Mutational analysis of a minibinder designed against CPPED1

The target is the human serine/threonine-protein phosphatase CPPED1.

Target sequence: MSAAEAGGVFHRARGRTLAAFPAEKESEWKGPFYFILGADPQFGLIKAWSTGDCDNGGDEWEQEIRLTEQAVQAINKLNPKPKFFVLCGDLIHAMPGKPWRTEQTEDLKRVLRAVDRAIPLVLVSGNHDIGNTPTAETVEEFCRTWGDDYFSFWVGGVLFLVLNSQFYENPSKCPSLKQAQDQWLDEQLSIARQRHCQHAIVFQHIPLFLESIDEDDDYYFNLSKSTRKKLADKFIHAGVKVVFSGHYHRNAGGTYQNLDMVVSSAIGCQLGRDPHGLRVVVVTAEKIVHRYYSLDELSEKGIEDDLMDLIKKK

Starting binder sequence: SMKVTIEIRADSPETLEKVIEEVKKIAEELGLKVEITREGDTVRVTIEGVDPYLLRMALSIIVQLARELGAKVEFRIEKE

The two are predicted to dock like this:
């Protein structure tokens, strides 16, 4: 049964792995390659933001549909094809139990079904997808809808880790689920050290930090100082080079020691002056190079020559 | 209700004036009711009584703007 058989792209991660990338075929360096990162299509937020009623969701999301369709079209035109397309959380706006959640979900599934079938989707849970205070029930709903909330996979000798970062923000109604992720994460980070993978990369919705590890707690857009320091130290010890996040609806980031925190702006509603866009991430044997493109730039001009040269080198 | 207080400090009067101008523009665009007061090298922006997500997002936008203009920013969120 193909990944598309149950209504397309949502047959994704299961068993804490991603079948599109079997580990036995991906454990050794096979780069360079690239992938596309998008964040926060968040169907409904533009309307909810403009009317000041974010708790009840937006009752219109036609603009987010058009933006996400534009993103999919831009991705489908890329040659060579990216290895995968990752959506870094807040797939829809309506939180569990809120109005229009089913309709937003159905429309996003329909839009994502248009992604080239040769390009696997990687879906990261955001606070709107799983709730600000997740429960076993909201996690089960996410997993039933989109696939596992945390998992790992290999591409060309690179270990990718997808985390449910809401467990680090507020695990109060699901402490055993947080504990399970923590145990699993420690195992994955140990594997990363032991195998000397070419790179290790983390996707999580909530950034560790927006500019600096020492910045003040934001109480929404970053993780608390103690939490982000513990995670960053674990990641650094294991050789993780970069964390990619969304959530902020603005481009941001910084470096703590040799770990980069990269916050990517939104496909959907912008909270700053960035254009709606996608991030191109190129992985070479030596480094990870990334650049944010507006949807218009990527659609009209494709990937700039310097990045394309890196992608085509061996 | 929820109350956000943002304190913005700059050495330059021109920076503080630009911050006030931009905060007023953001407030108008978002339909927010804000109170802005100035004392010396400090501007205080107070927002209250709105949707919690709208308030946190507005806070984040204003803080980022002020820092981009070169100001030092502190804030607190109070729930009553």
């Amino acid at each position: 049964m193909s990944a598309a058989e149950a209504g397309g792209v949502f047959h994704r991660a299961r068993g804490r792995t991603l079948a599109a990338f079997p580990a036995e075929k991906e454990s050794e360096w096979k780069g360079p390659f690239y992938f596309i990162l998008g964040a926060d299509p968040q169907f409904g937020l533009i309307k909810a933001w403009s009317t000041g009623d974010c708790d009840n969701g937006g009752d219109e999301w036609e603009q987010e549909i058009r933006l996400t369709e534009q993103a999919v079209q831009a991705i489908n035109k890329l040659n060579p094809k990216p290895k995968f397309f990752v959506l870094c959380g807040d797939l829809i706006h309506a939180m569990p139990g809120k109005p229009w959640r089913t309709e937003q979900t159905e429309d996003l599934k329909r839009v994502l079904r248009a992604v080239d079938r040769a390009i696997p989707l990687v879906l990261v849970s955001g606070n709107h997808d799983i709730g600000n205070t997740p429960t076993a029930e909201t996690v089960e709903e996410f997993c039933r809808t989109w696939g596992d909330d945390y998992f790992s996979f290999w591409v060309g000798g690179v270990l990718f880790l997808v985390l449910n970062s809401q467990f680090y923000e507020n695990p109060s109604k699901c402490p055993s689920l947080k504990q399970a992720q923590d145990q699993w994460l420690d195992e994955q980070l140990s594997i990363a050290r032991q195998r000397h993978c070419q790179h290790a990369i983390v996707f999580q919705h909530i950034p560790l930090f927006l500019e600096s590890i020492d910045e003040d707690d934001d109480y929404y857009f970053n993780l608390s100082k103690s939490t982000r320091k513990k995670l960053a130290d674990k990641f650094i010890h294991a050789g993780v080079k970069v964390v990619f996040s969304g959530h902020y609806h603005r481009n941001a980031g910084g470096t703590y020691q040799n770990l980069d925190m990269v916050v990517s702006s939104a496909i959907g509603c912008q909270l700053g002056r960035d254009p709606h866009g996608l991030r191109v991430v190129v992985v070479t044997a030596e480094k990870i190079v990334h650049r944010y493109y507006s949807l218009d730039e990527l659609s009209e001009k494709g990937i700039e020559d310097d990045l394309m040269d890196l992608i085509k080198k061996k | 209700s929820m109350k956000v207080t943002i304190e913005i400090r700059a050495d330059s009067p021109e920076t503080l004036e630009k911050v006030i101008e931009e905060v007023k523009k953001i407030a108008e665009e978002l339909g927010l009711k804000v109170e802005i007061t100035r004392e010396g090298d400090t501007v205080r922006v107070t927002i209250e009584g709105v949707d919690p997500y709208l308030l946190r997002m507005a806070l984040s936008i204003i803080v980022q703007l002020a820092r981009e203009l070169g100001a030092k920013v502190e804030f607190r969120i109070e729930k009553e």

All structures and binding effects described here are computed, and experiments would be needed to confirm them.

The first design carries D51T, in a binder loop, and is predicted to be neutral. Neither it nor the starting binder can be placed reliably on the target, so the loss of this negative charge cannot be interpreted through contacts. The starting sequence remains the reference, the best design so far and the one on which new mutations are made.

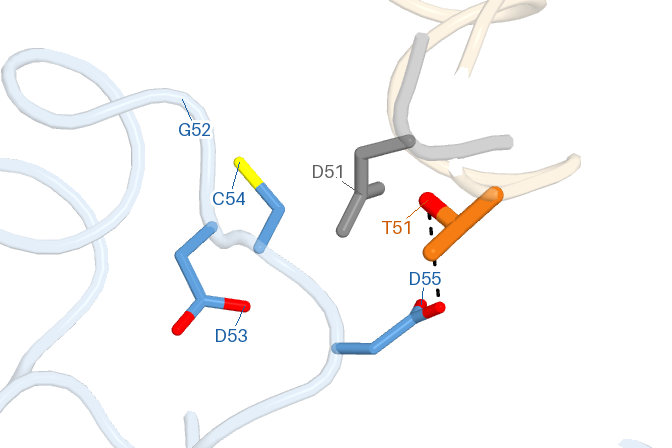
Binder mutation D51T, with the old side chain in gray, the new one in orange and target residues G52, D53, C54 and D55 in blue. Here and below, any dashes link polar atoms that lie close in one sampled model; some don't hold up in repeat predictions, and the text doesn't count them.

Y53E+R56Y+Q64R, all in binder helix 2, gives an equally poor predicted binder. Rearranging charged and aromatic side chains along this helix still yields no well-defined complex, and the mutations are dropped.

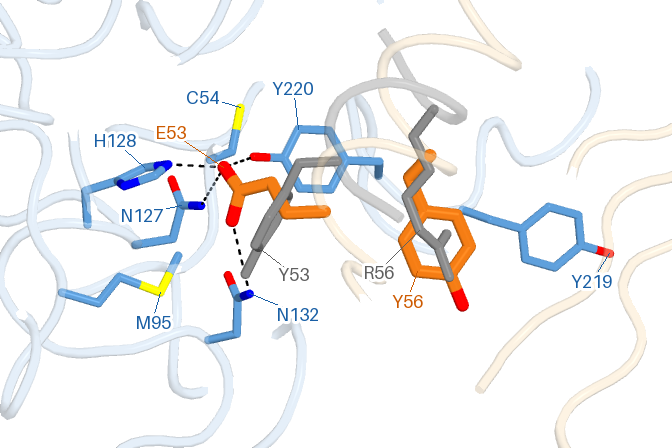
Binder mutations Y53E and R56Y, shown with target residues including C54, N132, Y219 and Y220.

With E29I+E68R, in binder helices 1 and 2 respectively, computed binding again stays poor. Two glutamates give way to a hydrophobic and a basic residue, but the binder's placement remains uncertain and the reference is unchanged.

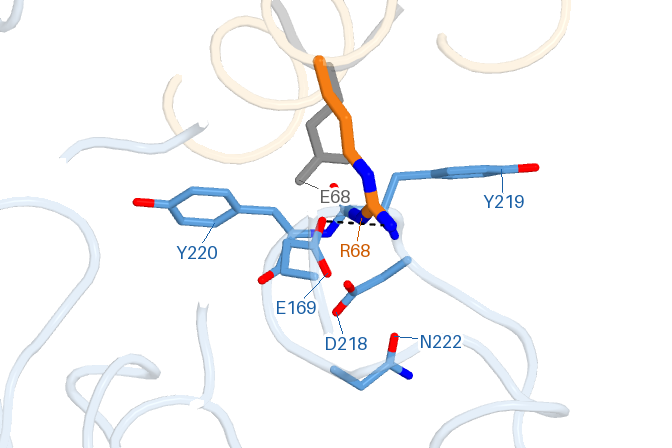
Binder mutation E68R with target E169, D218, Y219, Y220 and N222, the old binder superimposed on the new pose.

K25E+E29I, both in binder helix 1, is expected to enhance affinity greatly. A defined complex now appears, in which binder E25 forms a salt bridge with target R273 and binder I29 rests against the same arginine. The original lysine would plausibly have repelled R273, whereas glutamate complements it. E29I did not help when paired with E68R, which points toward the charge reversal, but neither mutation is tested alone and both may be needed. This design becomes the reference.

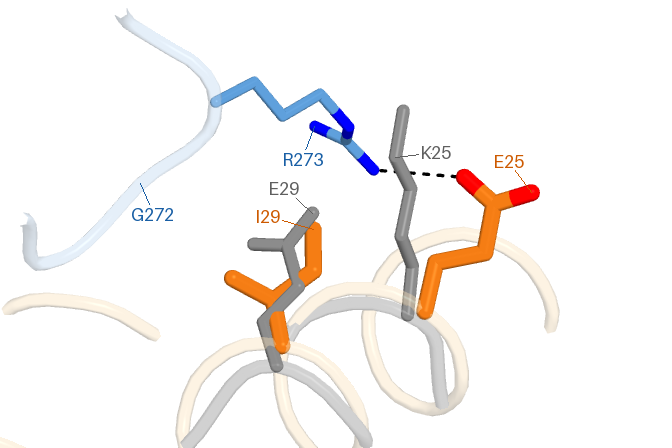
Binder mutations K25E and E29I with target G272 and R273, the old binder superimposed on the new pose.

Predicted binding is far weaker for E25W+S60D+Q64W, which alters both binder helices. In the reference, binder E25 pairs with target R273, binder S60 hydrogen-bonds to target D218 and touches F221, and binder Q64 lies against target L210. The mutant has no reliable binding mode. Tryptophan cannot keep the salt bridge, aspartate would face another acid, and a bulky ring may not fit at position 64, so any of the three could be responsible. None is retained.

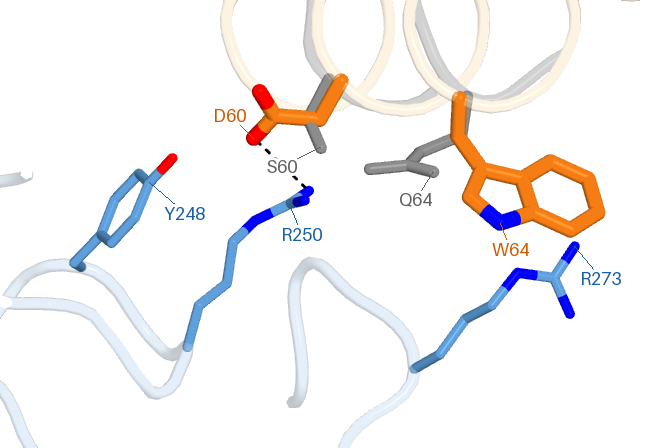
Binder mutations S60D and Q64W with target Y248, R250 and R273, the old binder superimposed on the new pose.

D51Q+S60R+F75V is also a far poorer predicted binder and is discarded. Before mutation, binder D51 hydrogen-bonds to the backbone of target C54, despite lying near the like-charged target D53, while F75 in binder strand 4 makes no persistent contact. Afterward the complex is no longer well defined. This design and the previous one both replace binder S60, which suggests that the site beside target D218 and F221 needs a small polar residue, although the accompanying mutations prevent a firm assignment.

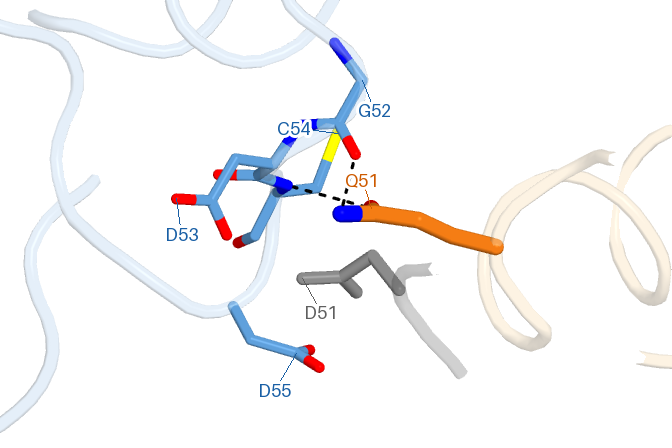
Binder mutation D51Q, shown with target G52, D53, C54 and D55.

With E22I+Q64R+L65E, computed binding goes up. On binder helix 2, R64 keeps the contact that glutamine made with target L210 and adds salt bridges to target E215 and D218. Binder E65 pairs with target R250, where leucine had no lasting partner. On helix 1, E22I gives up a salt bridge to target R273, and binder I29 moves from R273 to target W49. The backbone hydrogen bond with W49 passes from binder L30 to G31, and binder Y53 gains contact with target N132. The new charge pairs probably outweigh the lost one, and all three mutations enter the reference.

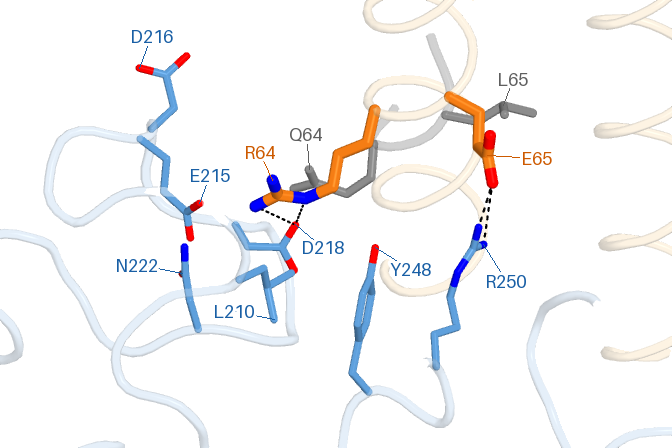
Binder mutations Q64R and L65E, shown with target residues including L210, E215, D218 and R250.

V19I+G49N+V63I is predicted to be roughly neutral. Binder positions 19, in helix 1, and 49, in strand 3, do not engage the target before or after mutation. The larger I63 in helix 2 reaches target Y219, while the hydrogen bond from binder D51 to target C54 disappears. These small changes may offset each other, and the reference is kept.

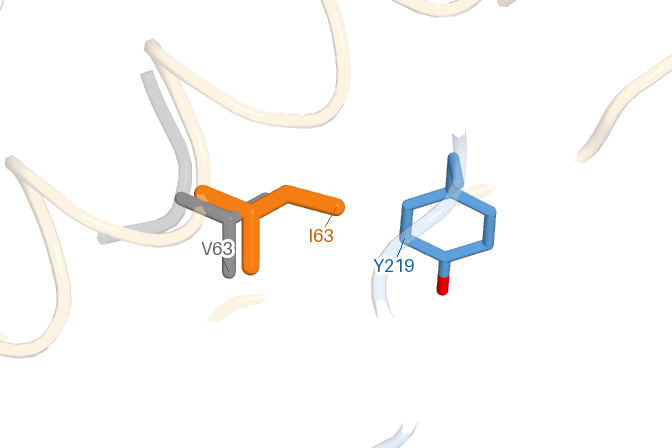
Binder mutation V63I, shown with target Y219.

The single mutation I61L, in binder helix 2, is expected to reduce affinity. Both isomers sit against target F221 and L271, so the immediate partners do not explain the difference. Elsewhere, binder I29, L30 and R56 lose their packing with target W49, L271 and Y219, respectively, although binder Y53 gains a hydrogen bond to target N132 and binder R67 a salt bridge to target D216. The different branching of leucine may subtly alter how the helices settle on the surface. I61 is retained.

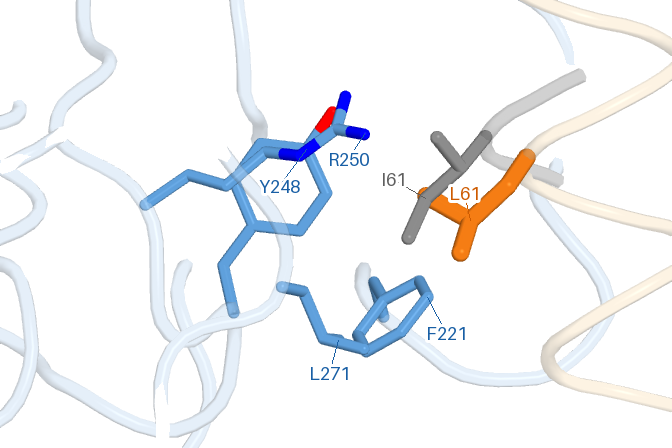
Binder mutation I61L, shown with target F221, Y248, R250 and L271.

T5K+T46E+R64Q is predicted to be strongly deleterious. Binder positions 5 and 46, in strands 1 and 3, make no stable target contact in either form. Binder Q64 hydrogen-bonds to target Y248 and R250, but the arginine's salt bridges to target E215 and D218 and its contact with L210 are gone. The binder shifts, bringing its Y53 to target E169 and breaking the links from its E25 to target R273 and from its G31 to target W49. Losing the positive charge at the acidic target loop is the likeliest cause, and the design is set aside.

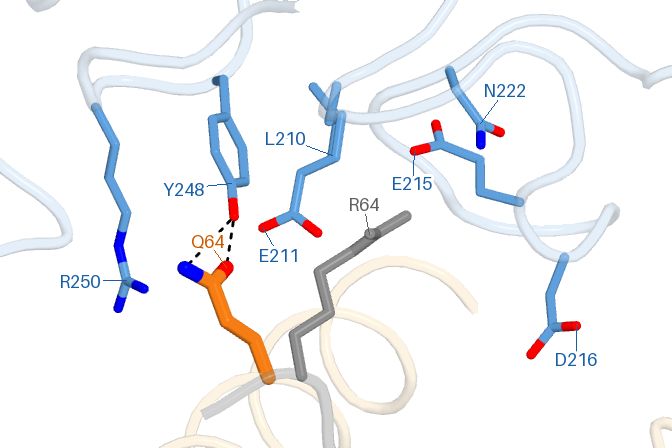
Binder mutation R64Q, shown with target residues including L210, E215, Y248 and R250.

T46E+Y53E leaves computed binding about the same. In binder helix 2, Y53 lies against target N132 and Y220, whereas E53 touches only Y220 and adds a hydrogen bond to it. Binder E46 has no steady partner, and binder R67 gains a salt bridge to target D216 without evident net benefit. Packing seems to be traded about evenly for polar contacts, and the reference stands.

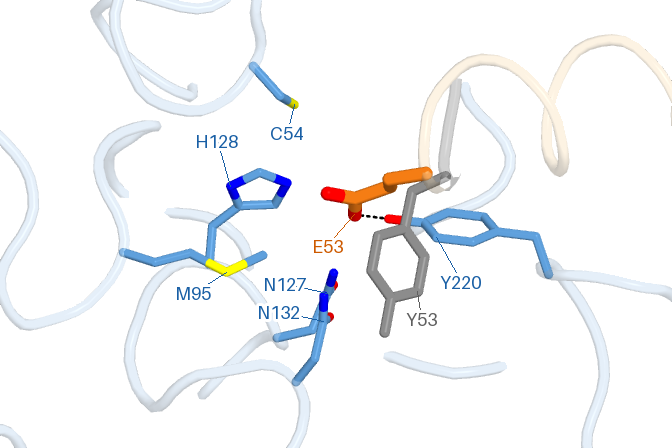
Binder mutation Y53E, shown with target residues including M95, N132 and Y220.

T5K+Y53E is a slightly better predicted binder. Binder E53 again contacts and hydrogen-bonds to target Y220, while binder K5 forms no lasting interaction with the target. The contacts do not explain why this pairing fares better than the previous one, and the small gain cannot be assigned to either mutation. Both are carried into the new reference.

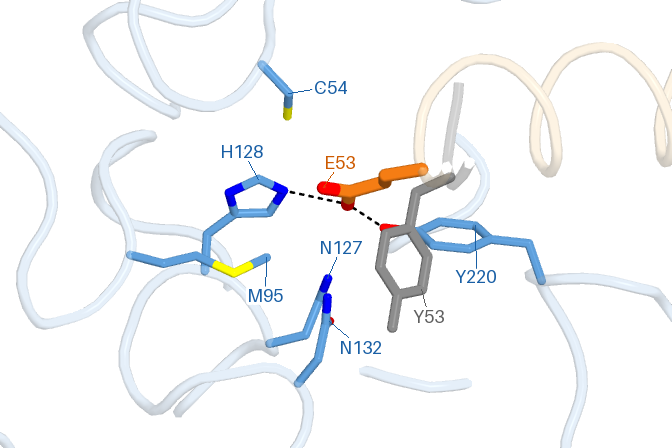
Binder mutation Y53E, shown with target C54, M95, N127, H128, N132 and Y220.

For T46E+E53Y, predicted binding is essentially unchanged, and neither mutation is adopted. The restored tyrosine touches target Y220 without the hydrogen bond, and binder D51 loses both its packing on target C54 and its unfavorable proximity to target D53. Binder position 53 thus appears to accept either residue. This design also differs from the earlier T5K+T46E+R64Q design only in having arginine at position 64, which ties that large predicted loss to R64Q.

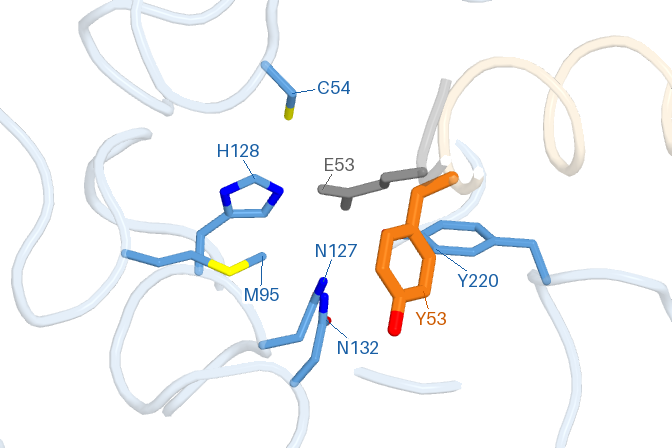
Binder mutation E53Y, shown with target residues including C54, N132 and Y220.

T46E+V50R+I61L is expected to have little effect on affinity. Binder loop residue V50 only grazes target G52, and neither R50 nor E46 holds a target contact. Binder L61 keeps target F221 and L271 as partners and adds Y248, while binder I77 replaces F75 against target Y219. The predicted penalty of I61L alone is not apparent here, so it seems to depend on the surrounding sequence. The reference is not replaced.

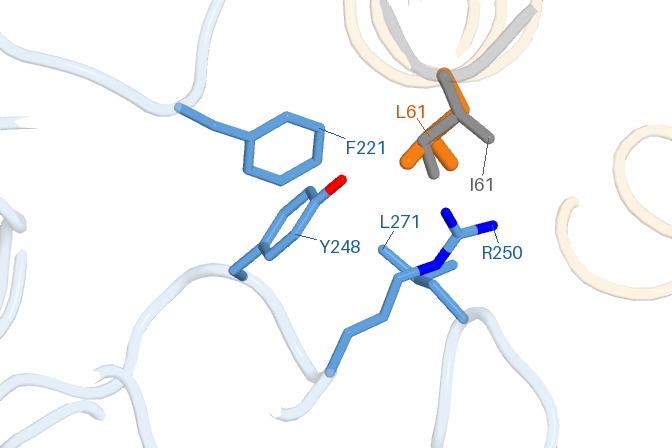
Binder mutation I61L, shown with target F221, Y248, R250 and L271.

The best design overall carries T5K+E22I+K25E+E29I+Y53E+Q64R+L65E. It is a far better predicted binder than the starting sequence, and its interface is modelled with confidence.

Final binder sequence: SMKVKIEIRADSPETLEKVIEIVKEIAEILGLKVEITREGDTVRVTIEGVDPELLRMALSIIVREARELGAKVEFRIEKE

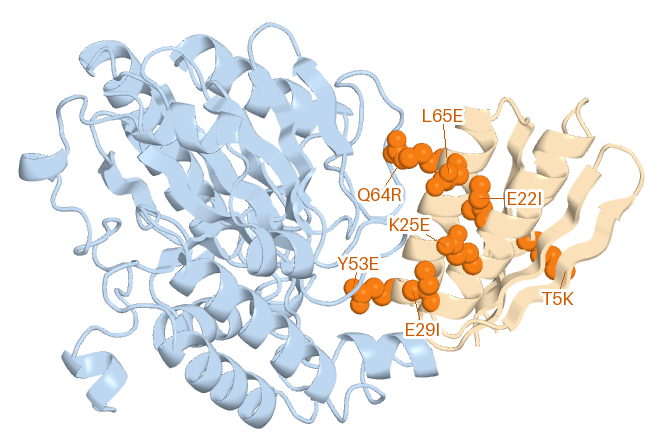
The final complex, with the target in pale blue, the binder in pale orange and side chains that differ from the start as orange spheres.

The predictions favor a binder that covers the hydrophobic residues of this largely loop-built site and complements the charges around them. Binder I29 and L30 in helix 1, with L54, M57 and I61 in helix 2, supply nonpolar side chains to a surface formed by target W49, C54, Y220, F221 and L271, while binder L59 and F75 meet target Y219. Most of these roles are inferred from the model without a separate test. The best-supported requirement is arginine at binder position 64, reaching past target L210 to E215 and D218. Glutamates at binder positions 25 and 65 match target R273 and R250, although each arrived with other mutations. A small hydrogen-bonding residue appears to suit binder position 60, and either glutamate or tyrosine serves at position 53. The predictions argue against replacing R64 with glutamine and, less conclusively, against removing the acid at position 25, placing a charged residue at position 60 or substituting leucine at position 61. Mutations at binder strand positions that do not touch the target offer little predicted gain.